Scientist: The target is a Clostridioides helix-turn-helix transcriptional regulator: MLKQARKNKNLTQKQLSKIANISQSYISRLEQDIFINSPTIRQIISLSKALDISAYKLSNYFINKENAYNKKR

The starting antibody Fv has a heavy chain (HC) and a light chain (LC), each numbered sequentially: VH: EVQLQQSGAELVKPGASVKLSCKASGYTFTDYYYYWVKQRPGQGPEWIGEIDPKNDKIKFNEKFKSKATLTVDKSSSTAYIQLSSLTSEDSAVYYCSSGKHPRMGLSDDNYWGQGTTLTVSS VL: DVVMTQTPKFLLVSAGDRVTITCKASQSIFKKLAWYQQKPGQSPKLLIYYAVLRATGVPDRFTGSGYGTDFTFTISAVQAEDLAVYFCQQGDSYPPTFGGGTKLEIK

The predicted pose of the binder on its target:
Amino acid sequence: MLKQARKNKNLTQKQLSKIANISQSYISRLEQDIFINSPTIRQIISLSKALDISAYKLSNYFINKENAYNKKR
Amino acid sequence: EVQLQQSGAELVKPGASVKLSCKASGYTFTDYYYYWVKQRPGQGPEWIGEIDPKNDKIKFNEKFKSKATLTVDKSSSTAYIQLSSLTSEDSAVYYCSSGKHPRMGLSDDNYWGQGTTLTVSS
Amino acid sequence: DVVMTQTPKFLLVSAGDRVTITCKASQSIFKKLAWYQQKPGQSPKLLIYYAVLRATGVPDRFTGSGYGTDFTFTISAVQAEDLAVYFCQQGDSYPPTFGGGTKLEIK
Repeated sequence: MLKQARKNKNLTQKQLSKIANISQSYISRLEQDIFINSPTIRQIISLSKALDISAYKLSNYFINKENAYNKKR
Repeated sequence: EVQLQQSGAELVKPGASVKLSCKASGYTFTDYYYYWVKQRPGQGPEWIGEIDPKNDKIKFNEKFKSKATLTVDKSSSTAYIQLSSLTSEDSAVYYCSSGKHPRMGLSDDNYWGQGTTLTVSS
Repeated sequence: DVVMTQTPKFLLVSAGDRVTITCKASQSIFKKLAWYQQKPGQSPKLLIYYAVLRATGVPDRFTGSGYGTDFTFTISAVQAEDLAVYFCQQGDSYPPTFGGGTKLEIK
């Protein structure tokens, strides 16, 4: 979800990092299919505005990743 | 080379209508939005509206909704603006511009025509 | 409509000077702001988009910053070819709106 939204905006990870004020390395980690960490609500809002996507859809995406990870423990 | 070539200067009388053209070349016409911008001397530009040639979807600045009509001709890769019921307040340079996203100014792919001077005089 | 208040209206500077131009939006626009350069007799040219991203081919001396309502455009060392009118434009909401412009002249 996140990686495709960024590519649809024709933005590099470095460019999105500048727009959202989130480190490029953390953006790279958030774009991975595996769960690592969930972003803060502030970070979700910044990403949703930068990428013109729904903040609630982006929140649900990360909630679902965290729930799936917790089930596989 | 990308170009937006606009039609030549127009001198018209109050009450008339005029149709201005903007021919795109150097890229796929339907991949871009086409915006129209009015600029009077010494003033900041005013966005008139935009058209998406893929579906003919149009957005207008409410100020210009009854003044302007936006169309495209895909076969000639040309965008048009028609201005009606002209007054001296419509005298300006009219620019066409193109970009990959609505509302302009949000992507690197931004091109401008050379502008068309419209003079409305009695 | 979102009103863009741009200051100053006019700057007269020497080559090599640092130039700062500001735009204030009447409501938050996040970072959805562009800066344009319009040289005499020419069309506008996009310099900065998303408040902070430099367009392709734009020299490093041109930078932008800000978010929300307060935005700054900077030329770090002005050159003679930078003589132009500069204006901001918000792209957050319809209709997109422009600032009134800043005329930059070099001594």

Where do they meet?

Colleague: On a mostly helical patch. LC Phe30, Lys31, Tyr50 and Leu53 surround target Ile19, LC Lys32 pairs with target Asp52, and HC His101 rests against target Lys9. All structures and effects here are computed predictions about the interface, not measurements.

Scientist: What about HC D109L with LC K31N, V52L and L53F?

Colleague: HC Asp109 grazes target Asn10. LC Lys31 hydrogen-bonds to the backbone of target Lys18 and Ile19, while LC Val52 and Leu53 lie against that lysine. The variant is expected to be a much weaker binder. It has no reliable pose, so losing those bonds is only a possible cause.

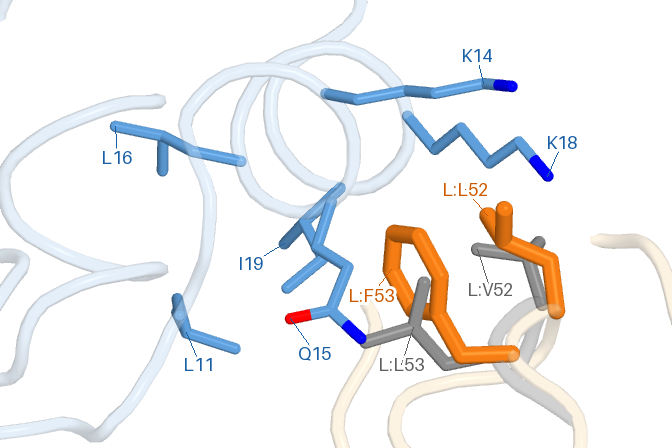
LC L53F and V52L overlaid on the starting pose near target Gln15, Lys18 and Ile19, with old side chains gray, new ones orange and target residues blue. Each close-up shows one of several predicted models, with close polar atoms joined by dashes; the text follows the consensus of the predictions, so the two can differ.

Scientist: And HC Y32R and H101K with LC V52I and G91S?

Colleague: Only HC His101 and LC Val52 make steady contact, with target Lys9 and Lys18 respectively. The set is predicted to be deleterious. Its placement is uncertain, but added positive charge near target Lys9 may be unwelcome.

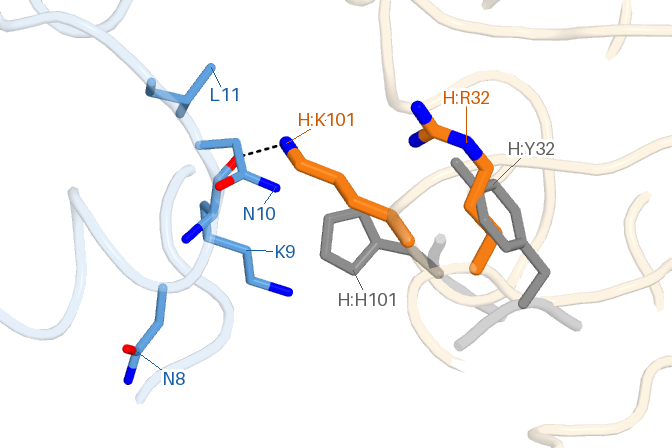
HC H101K and Y32R, with target Lys9 and Asn10.

Scientist: Suppose HC H101Q comes with LC F30L, K32D and Y49S?

Colleague: HC His101 meets target Lys9, and LC Tyr49 brushes target Gln15. LC Phe30 covers target Ile19, Ser46, Lys49 and Ala50, while LC Lys32 salt-bridges target Asp52. This is a large predicted loss. The geometry is unresolved, though aspartate facing aspartate would plausibly turn attraction into repulsion.

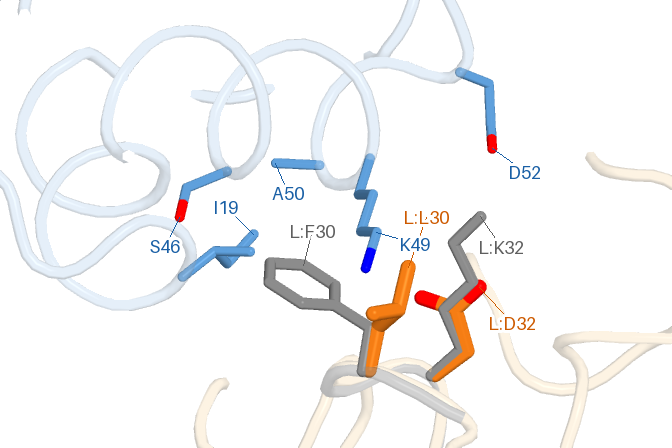
LC F30L and K32D on the earlier pose, beside target Ile19, Lys49 and Asp52.

Scientist: What does LC V52Q do alone?

Colleague: The valine leans on target Lys18, and replacing it is predicted to be deleterious. No dependable pose emerges, but polar glutamine may suit the lysine's hydrocarbon stem less well.

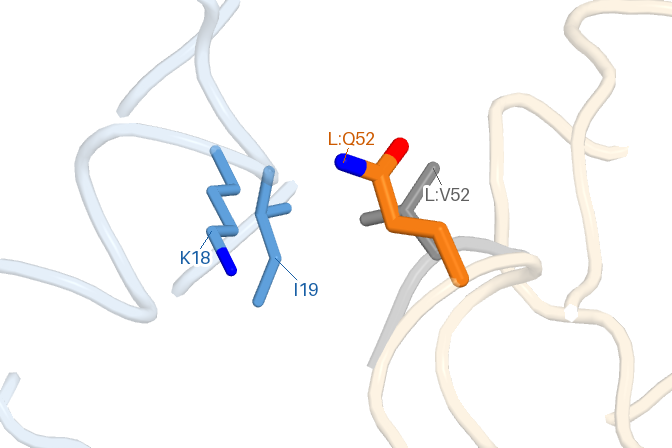
LC V52Q near target Lys18 and Ile19.

Scientist: How about HC D109E with LC F30L, Y49W and Y50P?

Colleague: HC Asp109 and LC Tyr49 make glancing contacts. LC Phe30 and Tyr50 both touch target Ile19, and that tyrosine hydrogen-bonds to target Lys9 and the Ala50 backbone. A much weaker binder is expected. Proline could remove those bonds and distort the loop, though no trustworthy structure confirms this.

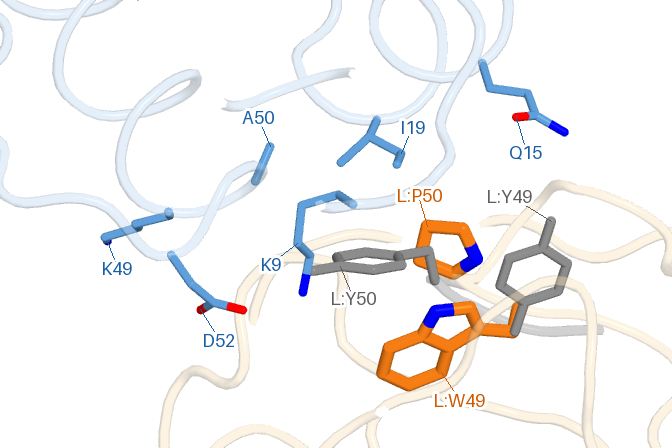
LC Y50P and Y49W on the earlier pose, with target Lys9, Gln15 and Ala50.

Scientist: And HC R103K with LC F30S, Y50F and V52Y?

Colleague: HC Arg103 just reaches target Asp52, while the LC residues cover target Lys18, Ile19 and Ala50. The predicted loss is large. Contacts are uncertain, but removing the ring of LC Phe30 and the hydroxyl of LC Tyr50 could cost both packing and hydrogen bonding.

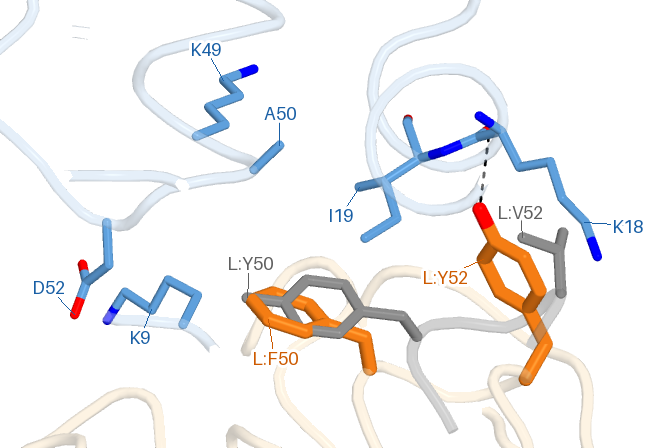
LC Y50F and V52Y near target Lys18, Ile19 and Ala50.

Scientist: What about LC Y49W by itself?

Colleague: This framework tyrosine only skims target Gln15. The replacement is predicted to be beneficial, and the variant becomes the working design. Tryptophan lies against target Leu11 and Gln15, its larger ring probably filling space that tyrosine leaves open. Its earlier companions evidently mask that benefit.

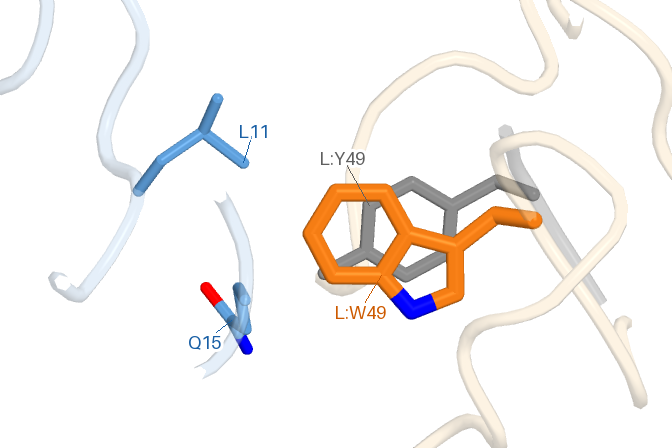
LC Y49W beside target Leu11 and Gln15.

Scientist: From there, what about LC K32D, W49V, Y50R and V52L?

Colleague: In order, the old residues contact target Asp52, Leu11 and Gln15, Ile19 and Ala50, and Lys18. The combination is predicted to be strongly deleterious. Without a credible pose, charge reversal and lost aromatic packing remain suspects only.

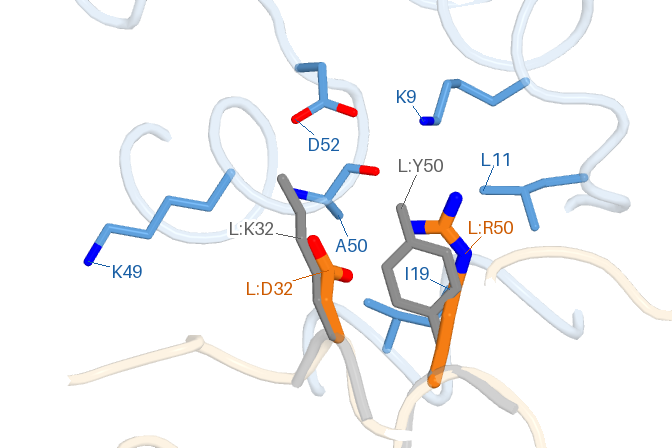
LC Y50R and K32D on the working design's pose, near target Ile19, Ala50 and Asp52.

Scientist: And HC H101N, R103G and N110S with LC V52L?

Colleague: HC His101 touches target Lys9 and bonds to its backbone, HC Arg103 grazes target Asp52, and HC Asn110 has no steady partner. LC Val52 meets target Lys18. This is a predicted gain, and all four carry forward. HC Asn101 keeps the backbone bond and adds a hydrogen bond to target Asn10, while LC Leu52 preserves the packing. HC Gly103 and Ser110 make no lasting contact. The new bond may help, but its effect isn't isolated.

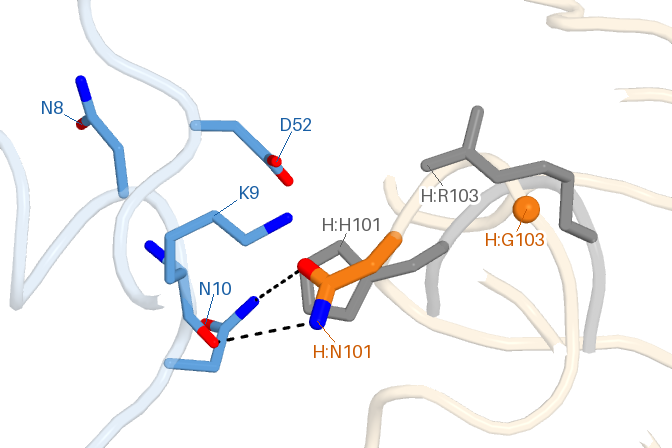
HC H101N and R103G, with target Lys9, Asn10 and Asp52.

Scientist: What happens with HC K57E and N101F plus LC W49Y and P96I?

Colleague: HC Asn101 bonds to target Lys9 and Asn10, and LC Trp49 covers target Leu11 and Gln15. The others lack stable contacts. This variant is expected to be a far weaker binder. Its pose is doubtful, but phenylalanine cannot reproduce an amide's hydrogen bonding, and tyrosine offers less surface than tryptophan.

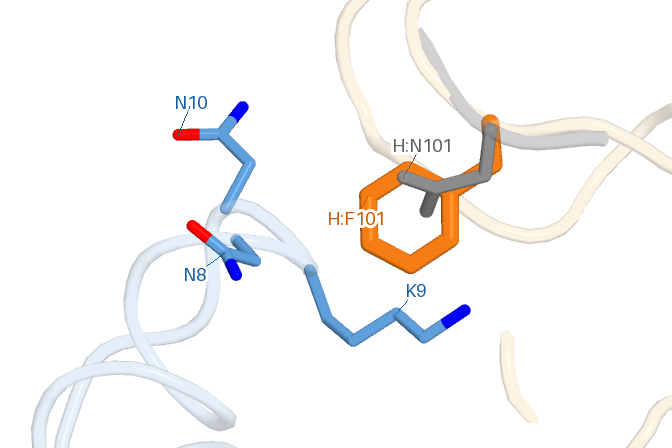
HC N101F near target Asn8, Lys9 and Asn10.

Scientist: And HC G99S alone?

Colleague: The glycine has no steady target contact, and the result is a predicted loss. Serine has none either. Although LC Tyr50 gains contact with target Leu11, HC Asn101 loses its hydrogen bonds and LC Trp49 leaves target Gln15. The loop may shift in this particular sequence context.

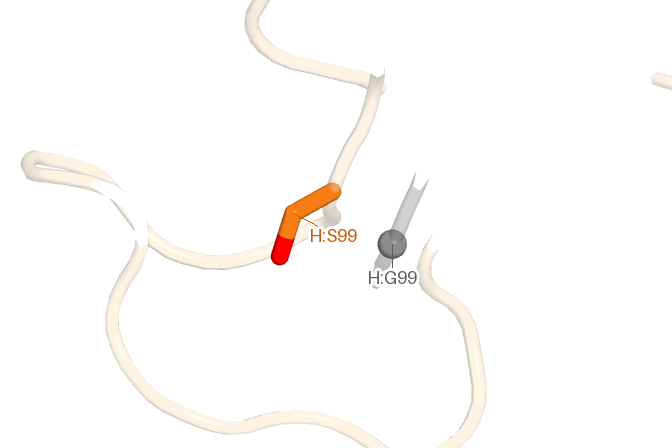
HC G99S, with no target residue nearby.

Scientist: What about HC D108S?

Colleague: That aspartate doesn't consistently reach the target. The replacement is predicted to be neutral and isn't kept. Serine finds no partner either, which probably explains it.

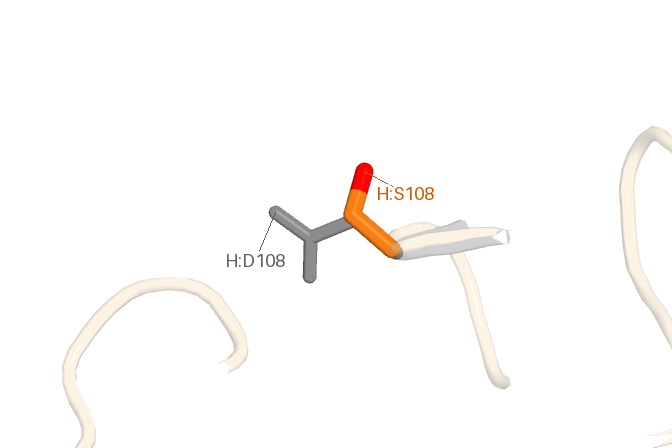
HC D108S, with no target residue close enough to draw.

Scientist: And LC G91A?

Colleague: This glycine also lacks a regular target partner. Predicted binding is about unchanged, so the working design stands. The added methyl seems tolerated without engaging the target.

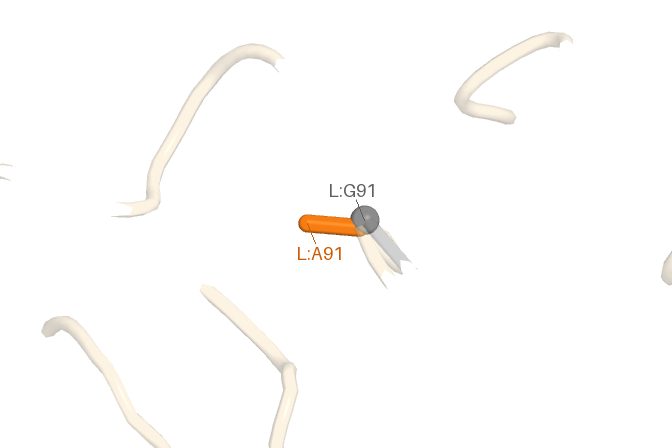
LC G91A, with no target residue in range.

Scientist: What if HC G99S, G103K and D108S come together with LC G91A?

Colleague: None of the old residues holds a target contact. The variant is expected to be a stronger binder and becomes the working design. HC Ser108 now brushes target Gln15, while the others stay unengaged, so contacts hardly explain the gain. Three of these replacements are neutral or deleterious in their separate predictions, suggesting that either HC Lys103 or the combination matters.

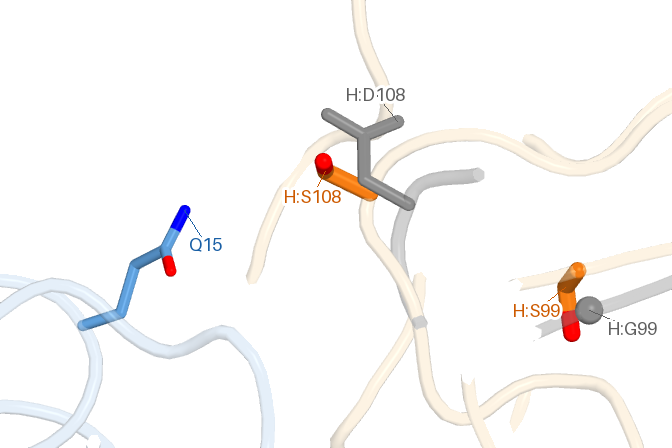
HC D108S and G99S, with target Gln15.

Scientist: How about HC S99G, K103R and S110E with LC W49Y?

Colleague: Only LC Trp49 has steady partners, target Leu11 and Gln15. The set is predicted to be deleterious. LC Tyr49 hydrogen-bonds to target Gln15, and HC Arg103 salt-bridges target Asp52 but approaches the like-charged target Lys9. Meanwhile HC Asn101 loses its hydrogen bonds, and LC Leu53 leaves target Lys18. The new polar contacts apparently fail to repay what is lost.

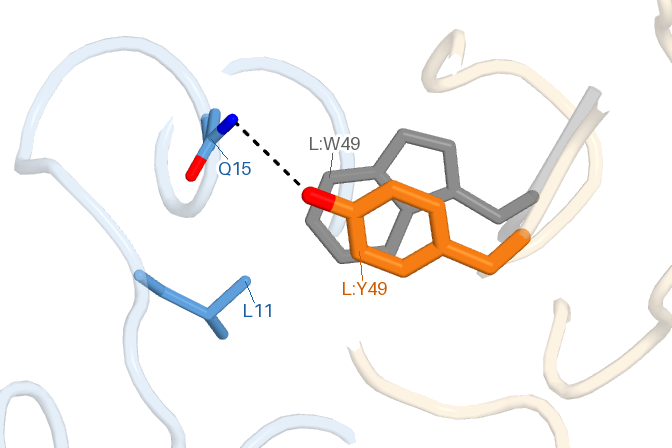
LC W49Y beside target Leu11 and Gln15.

Scientist: Which design comes out best overall?

Colleague: The working design carrying HC G99S, H101N, R103K, D108S and N110S with LC Y49W, V52L and G91A: VH: EVQLQQSGAELVKPGASVKLSCKASGYTFTDYYYYWVKQRPGQGPEWIGEIDPKNDKIKFNEKFKSKATLTVDKSSSTAYIQLSSLTSEDSAVYYCSSSKNPKMGLSSDSYWGQGTTLTVSS VL: DVVMTQTPKFLLVSAGDRVTITCKASQSIFKKLAWYQQKPGQSPKLLIWYALLRATGVPDRFTGSGYGTDFTFTISAVQAEDLAVYFCQQADSYPPTFGGGTKLEIK

It is expected to be a much stronger binder than the start, with moderate confidence in the modelled interface.

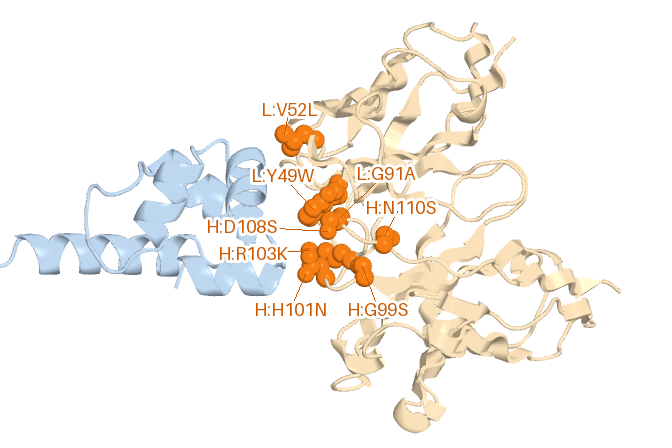
The whole complex, with the target pale blue, the binder pale orange and replaced side chains as orange spheres.

Scientist: So what does this target want from a binder?

Colleague: The predictions favor aromatic LC Phe30 and Tyr50 over target Ile19 and Ala50, broad LC Trp49 against target Leu11 and Gln15, and aliphatic LC Leu52 and Leu53 along target Lys18. Around that packing, they favor LC Lys31 bonding to the target backbone, positive LC Lys32 opposite target Asp52, and a small amide, HC Asn101, at target Lys9 and Asn10, where HC Lys100 also packs.

They disfavor glutamine at LC position 52. On evidence from combined replacements only, they also disfavor an acid at LC position 32, stripping the LC aromatics, and a bulky hydrophobe at HC position 101.